# Fitting a two-helix minibinder to a WXG100 protein

A tryptophan sits in a loop between helices rich in leucine, valine and phenylalanine, with a pair of acidic residues close by. This is the site on our target, a WXG100 family type VII secretion target protein from Micromonospora profundi.

The target sequence: MANGIEVDLDALRAAADSLAATGQQLGAAVSGLESTVNGAGSPWGADEAGSLFGAVYVEVLTHALDVFRSMGDQLLETSANLDQSADAYEAIDTANSELFTRMELPSGYAATS

The starting binder, 66 residues long: MSEKELKAYLKMRRKAIKAAEKFVEKLVESVLEMKNKEVEAFEEFLEDMMKIYREFKREFEEAKRS

Folding the sequences together gives this model.
Amino acid sequence: MANGIEVDLDALRAAADSLAATGQQLGAAVSGLESTVNGAGSPWGADEAGSLFGAVYVEVLTHALDVFRSMGDQLLETSANLDQSADAYEAIDTANSELFTRMELPSGYAATS
Amino acid sequence: MSEKELKAYLKMRRKAIKAAEKFVEKLVESVLEMKNKEVEAFEEFLEDMMKIYREFKREFEEAKRS
Repeated sequence: MANGIEVDLDALRAAADSLAATGQQLGAAVSGLESTVNGAGSPWGADEAGSLFGAVYVEVLTHALDVFRSMGDQLLETSANLDQSADAYEAIDTANSELFTRMELPSGYAATS
Repeated sequence: MSEKELKAYLKMRRKAIKAAEKFVEKLVESVLEMKNKEVEAFEEFLEDMMKIYREFKREFEEAKRS
């Protein structure tokens, strides 16, 4: 019982580590991309056409960057959920191990003293 | 805004949305394949947006003068 759960827990934590690493890499990529975006500025100008286009540009760009960032956040959240699941299984396994140990100590031990 | 100006605006908006969708697809591919091509994807998006802007500006200014 405990060995089977321990093997599963290792796999869960490895998956969590991989997702966290990918999420952190995506977060860094978003930050670097935002710097490039800011450096590109707004070449359209401020006349009526430029202002109308610029509003649409900001709208679609912001949505694209939000999608990209949301992917990173979801990876980090999934990683945390996997770690929480592993923690819960460890707690259950520890509690079951303690209960099993108590069941192997017959009441007769206490009665003979 | 005149009807012709509105048509140019909506055409530009549709094209901008499509360019952004292509940009998102390339961002997703870059992450999933560990390609580190996010800046290249933005550069392509910006190039597309510049083309859309030039077309929109021409059409909008022509509509404004008519």

The binder lays two helices along the site. Its first faces target residues such as Val56, Val60 and Phe68, while its second runs past the tryptophan, Trp44, toward Asp47 and Glu48. All structures here, and all verdicts on whether a mutation helps, hurts or preserves binding, are computed rather than measured.

Trial 1. The binder gets histidine in place of Arg13, methionine in place of Phe23 and leucine in place of Phe56. Arg13 forms a salt bridge with the target's Glu59, Phe23 rests on Ala64, and Phe56 covers Ala49, Leu52 and Phe53. Checked computationally, this looks like a large downgrade. No reliable pose emerges. Losing two aromatic rings may leave the hydrophobic interface underfilled, but the three mutations cannot be separated.

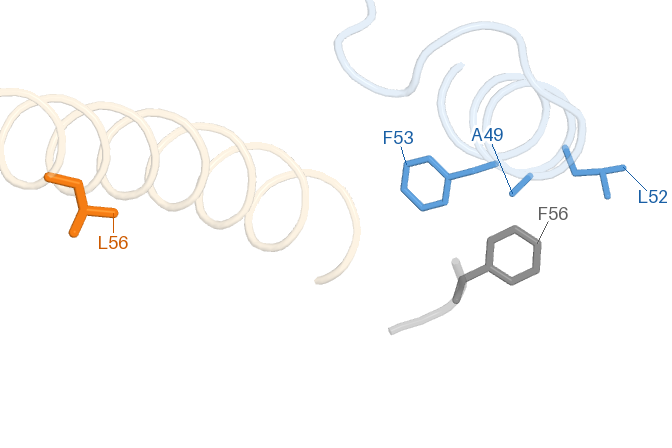
Leucine in place of Phe56, overlaid on the earlier pose near Ala49, Leu52 and Phe53, with the old side chain gray, the new one orange and target residues blue. Each close-up shows one of several predicted models, with close polar atoms joined by dashes; the text counts only contacts that most of the models share.

Trial 2. Next come asparagine in place of Phe42, methionine in place of Phe45 and alanine in place of Lys64. Phe42 lies against the target's Leu33, Thr36, Val37 and Ala40, Phe45 meets Tyr57 and Leu61, and Lys64 pairs with Glu48. The predicted interaction is far weaker than that of the starting design. The model cannot place this binder with confidence. A small polar asparagine seems ill suited to such a greasy patch, though the other losses may matter too.

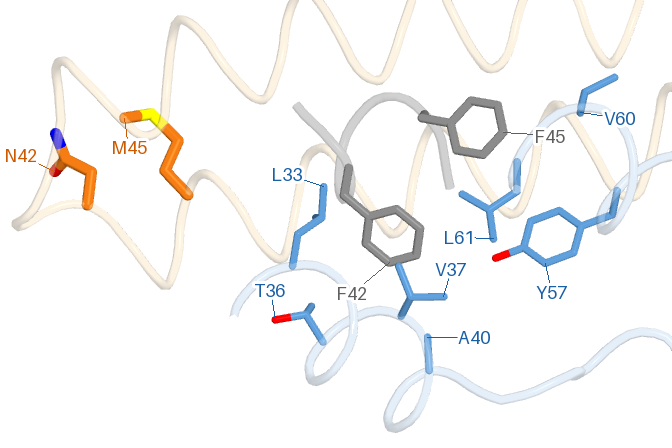
Asparagine in place of Phe42 and methionine in place of Phe45, overlaid on the earlier pose near the target's Leu33, Val37, Tyr57 and Leu61.

Trial 3. This time there is one mutation, arginine in place of Met50, a second-helix residue that leans on the target's Trp44. The binder is predicted to hold on much more tightly, and it becomes the best design so far. Arg50 still lies against Trp44, the binder's Met49 now reaches that ring too, and Phe23 gains a contact with the target's Leu65. Arginine plausibly suits a loop tryptophan because its long stem can pack while its charged tip stays near water or interacts with the ring face.

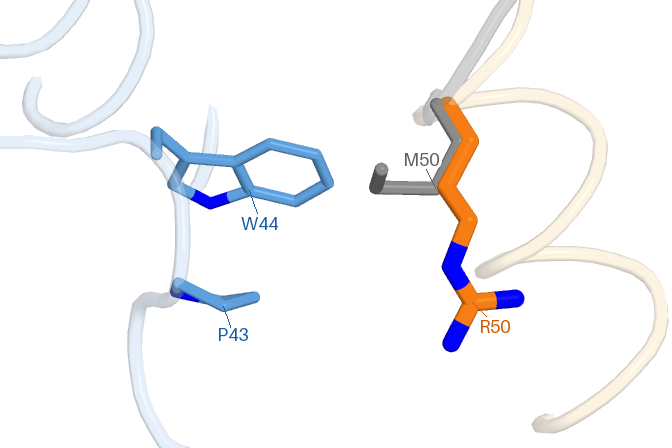
Arginine in place of Met50, beside the target's Pro43 and Trp44.

Trial 4. With Arg50 carried forward, the binder takes proline in place of Leu27, alanine in place of Val39 and leucine in place of Phe60. Leu27 contacts the target's Leu33 and Phe68, Val39 grazes Leu33 and Thr36, and Phe60 spans Glu48, Ala49 and Leu52. What follows for predicted binding is severe impairment. Pro27 loses Leu33, Ala39 makes no lasting contact, and Leu60 loses Leu52. Proline probably strains the first helix, whose other contacts rearrange, but the smaller side chain at 60 is also a suspect.

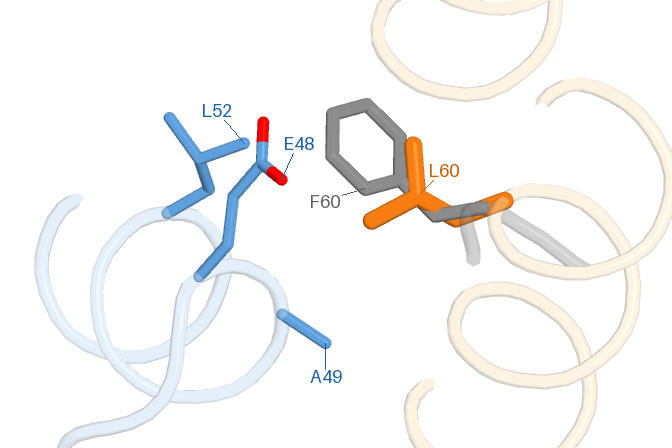
Leucine in place of Phe60, with the target's Glu48, Ala49 and Leu52.

Trial 5. Here we have glutamate in place of Phe42, phenylalanine in place of Tyr53 and isoleucine in place of Phe60. Phe42 now sits among the target's Thr36, Val37, Ala40 and Leu61, and Phe60 covers Glu48, Ala49 and Leu52. Tyr53 touches Trp44 and Phe53 and hydrogen bonds to the Trp44 backbone. In predicted binding, the advantage goes to the best design so far, by a wide margin. The variant finds no convincing pose. It brings charge to a nonpolar patch, removes a hydroxyl and drops a ring, and any of these could be responsible.

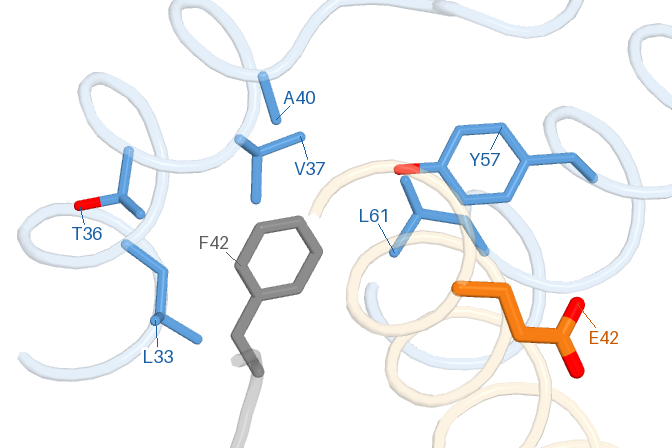
Glutamate in place of Phe42, overlaid on the earlier pose near the target's Thr36, Val37, Ala40 and Leu61.

Trial 6. The binder gains just one oxygen atom, through tyrosine in place of Phe23, whose ring rests on the target's Leu65. In silico, this looks like a major step down. The modelled complex is too uncertain to yield contacts. A likely explanation is that the hydroxyl finds neither room nor a hydrogen-bond partner among the nonpolar side chains there.

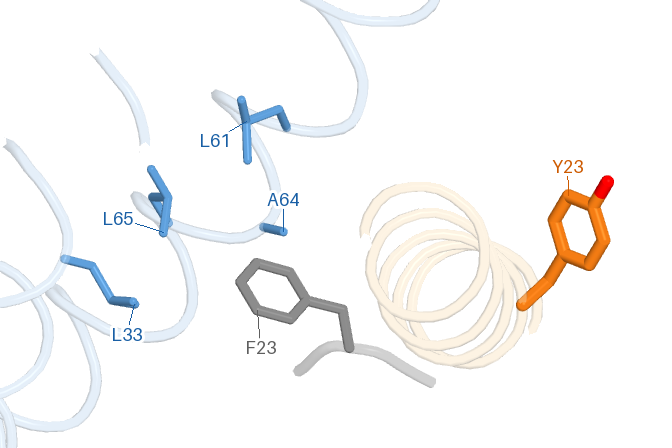
Tyrosine in place of Phe23, overlaid on the earlier pose among the target's Leu33, Leu61, Ala64 and Leu65.

Trial 7. Leucine in place of Phe60 now appears alone, replacing the ring that lies across the target's Glu48, Ala49 and Leu52. Carrying it, the binder forms a much weaker predicted interaction than the best design so far. Leu60 keeps only Ala49, and the binder's Glu5 ends up near the like-charged Glu48. Leucine is hydrophobic, but it seems to lack the reach and flat face needed here. This mutation could by itself account for trial 4.

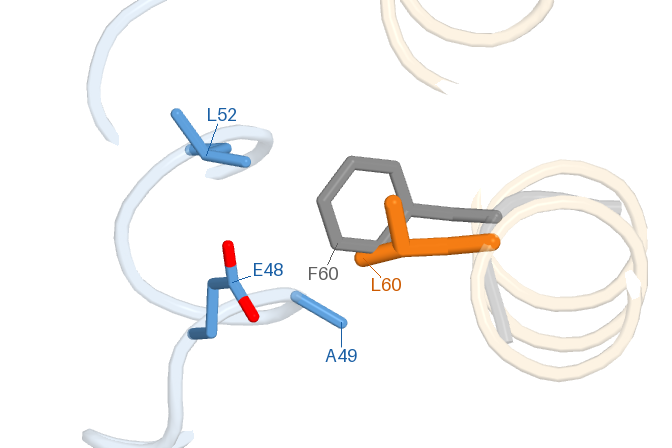
Leucine in place of Phe60, shown against the target's Glu48, Ala49 and Leu52.

Trial 8. The mutations are alanine in place of Glu3, glutamine in place of Met34 and aspartate in place of the binder's Glu44. None of the old residues touches the target consistently. Afterward the binder is expected to hold on more tightly, and all three are carried forward in the new best design so far. Gln34, in the loop between the binder's helices, just brushes the target's Gln25, while the other two stay clear. The contacts do not explain the gain, and no single mutation can claim it.

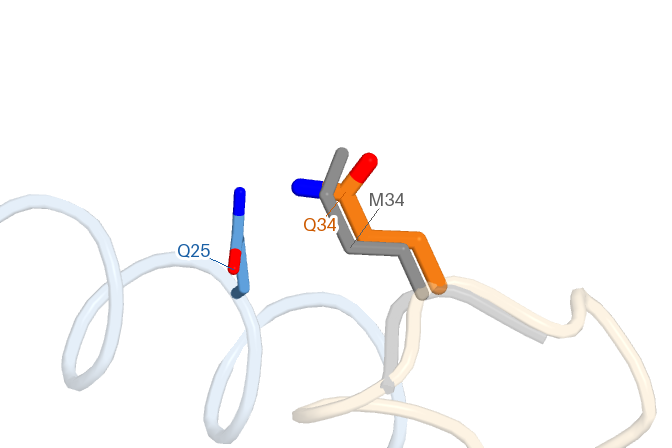
Glutamine in place of Met34, near the target's Gln25.

Trial 9. The binder receives phenylalanine in place of Tyr9, tyrosine in place of Arg13 and valine in place of Leu46. Tyr9 lies on the target's Leu52 and Val56, Arg13 pairs with Glu59, and Leu46 meets Tyr57. The computed result is no net effect on binding, and the mutations are not kept. Phe9 preserves both contacts. Tyr13 rests on Val56 and Val60 and hydrogen bonds to Glu59, while Val46 only skims Trp44 and Tyr57. Gains and losses may cancel, or each change may simply matter little.

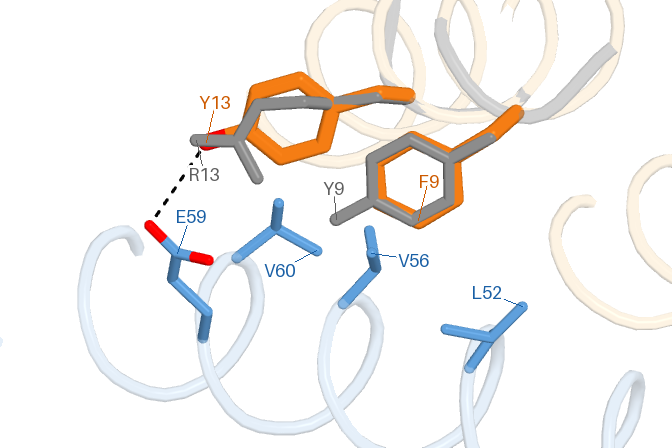
Tyrosine in place of Arg13 and phenylalanine in place of Tyr9, with the target's Leu52, Val56, Glu59 and Val60.

Trial 10. This variant has serine in place of Ala16, isoleucine in place of Glu38 and leucine in place of Phe60. Ala16 sits against the target's Val60, Glu38 against Ala29 and Leu33, and Phe60 against Glu48, Ala49 and Leu52. Set against the best design so far, the variant comes off far worse in predicted binding. No trustworthy pose is found. Since Leu60 was damaging alone, we learn little about the other two mutations.

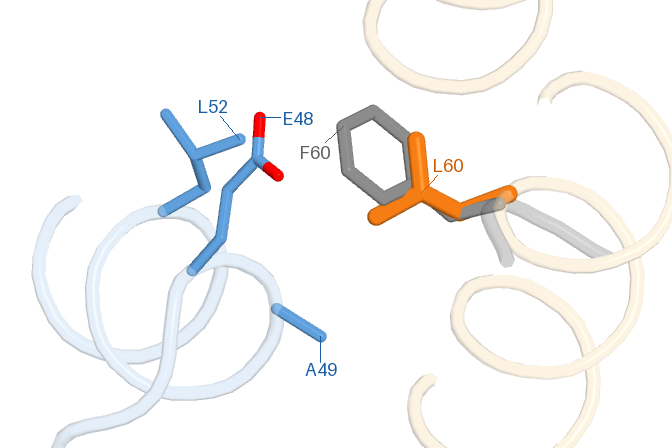
Leucine in place of Phe60, drawn with the target's Glu48, Ala49 and Leu52.

Trial 11. Glycine in place of Arg13 removes the whole side chain that forms the salt bridge with the target's Glu59. By computation it looks like a wash, so Arg13 stays. Gly13 makes no stable contact, and the binder's Glu38 slips off Ala29. Together with trial 9, this suggests the salt bridge adds little, perhaps because water competes well for both charges.

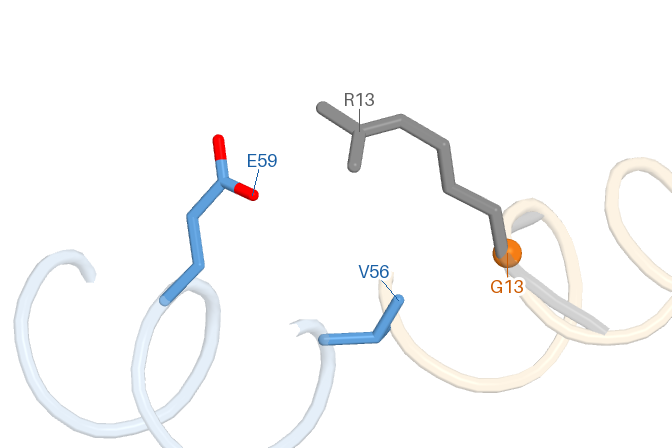
Glycine in place of Arg13, opposite the target's Val56 and Glu59.

Trial 12. The mutation is methionine in place of Tyr9, the first-helix residue covering the target's Leu52 and Val56. The modelled interaction roughly matches that of the best design so far, which is retained. Met9 holds Leu52 but not Val56, and the binder's Met1 leaves Leu52. This end of the helix appears forgiving, with no need for an aromatic ring at 9.

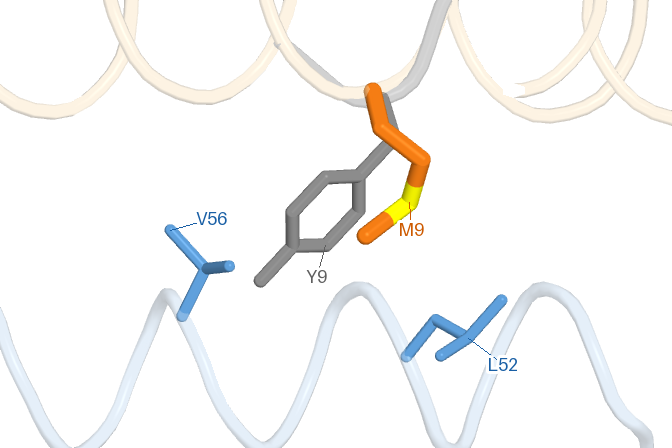
Methionine in place of Tyr9, with the target's Leu52 and Val56.

Trial 13. Along the second helix go tyrosine in place of Glu38, valine in place of Arg50 and isoleucine in place of Lys57. Glu38 touches the target's Ala29 and Leu33, Arg50 lies on Trp44, and Lys57 contacts Ala49 while pairing with Asp47. The binder is predicted to hold on far more loosely. Its position on the target is unresolved. Removing two positive charges near the acidic loop may contribute, as may the bulk at 38.

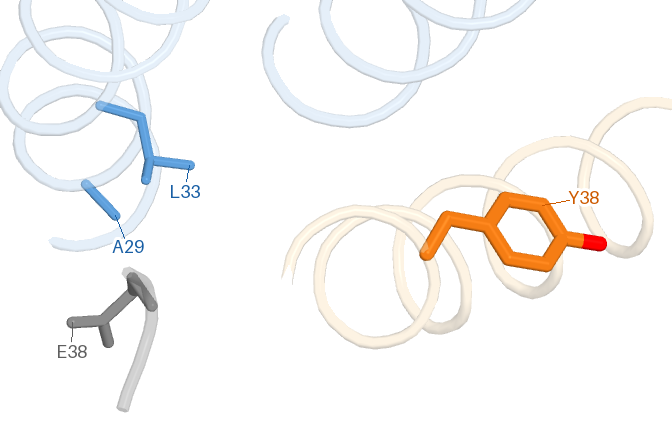
Tyrosine in place of Glu38, overlaid on the earlier pose beside the target's Ala29 and Leu33.

Trial 14. The binder is changed by glutamine in place of Phe60, again the ring over the target's Glu48, Ala49 and Leu52. A large loss of predicted binding follows. Gln60 has no steady partner, and the binder adopts a different pose. With leucine also falling short, the inference is that this ring helps anchor the end of the second helix.

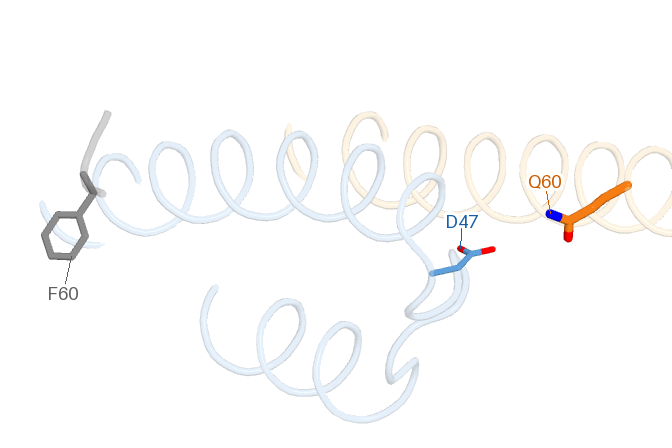
Glutamine in place of Phe60, with the old binder overlaid on the new pose and the target's Asp47 drawn.

Trial 15. Now it is phenylalanine in place of Glu38, which rests on the target's Ala29 and Leu33. The predicted comparison strongly favors the best design so far. Phe38 keeps Ala29 and reaches Phe68 but gives up Leu33, which the binder's Phe42 picks up. These contacts do not explain so large a drop. Isoleucine and tyrosine here also appeared in much poorer variants, so the spot may prefer a flexible side chain with a polar tip.

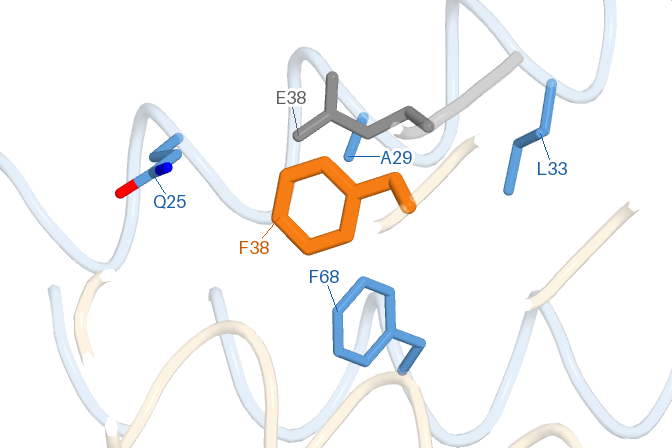
Phenylalanine in place of Glu38, among the target's Gln25, Ala29, Leu33 and Phe68.

Trial 16. The binder takes aspartate in place of Ala16, whose methyl group sits against the target's Val60. Checked in the model, it looks like a steep downgrade. The pose shifts, Asp16 merely grazes the target's Tyr89, and the binder's Met1 and Tyr9 lose their contacts. A larger, charged side chain probably cannot settle against the valine.

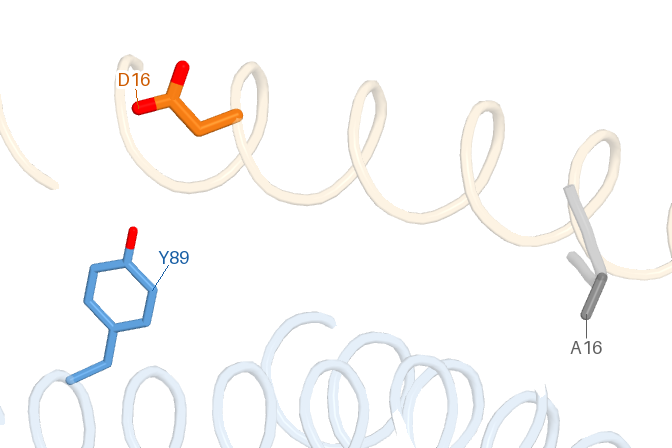
Aspartate in place of Ala16, with the old binder overlaid on the new pose and the target's Tyr89 drawn.

The best design overall is the one from trial 8, carrying Ala3, Gln34, Asp44 and Arg50. It has a confidently modelled interface and is predicted to bind far better than the start.

Its sequence: MSAKELKAYLKMRRKAIKAAEKFVEKLVESVLEQKNKEVEAFEDFLEDMRKIYREFKREFEEAKRS

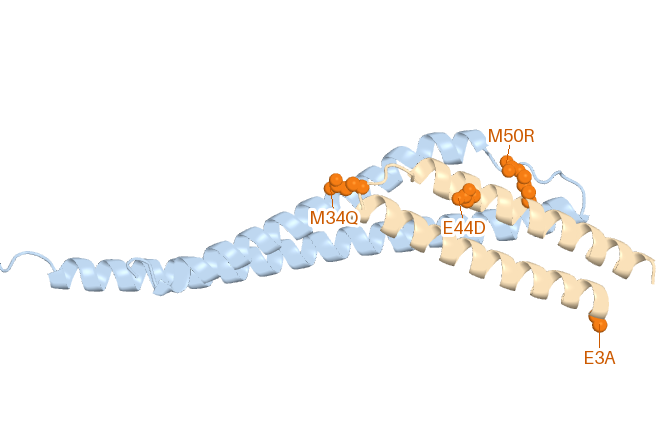
The whole final complex, with the target pale blue, the binder pale orange and the side chains that differ from the start as orange spheres.

So what does this target want? The predictions favor a long hydrophobic face, with phenylalanine at binder position 23 against the target's Ala64 and Leu65, phenylalanine at 60 over Glu48, Ala49 and Leu52, and a small alanine at 16 against Val60. They prefer arginine to methionine at 50, beside Trp44, and glutamate to phenylalanine at 38. The binder's Leu27, Phe42, Phe45, Tyr53 and Phe56 fill out the interface, and Lys57 and Lys64 meet the acidic pair. These seem worth keeping, though they were only changed in combinations. Positions 9 and 13 leave room for variation. The predictions argue against a hydroxyl on the ring at 23, leucine or glutamine at 60, a negative charge at 16 and hydrophobic bulk at 38.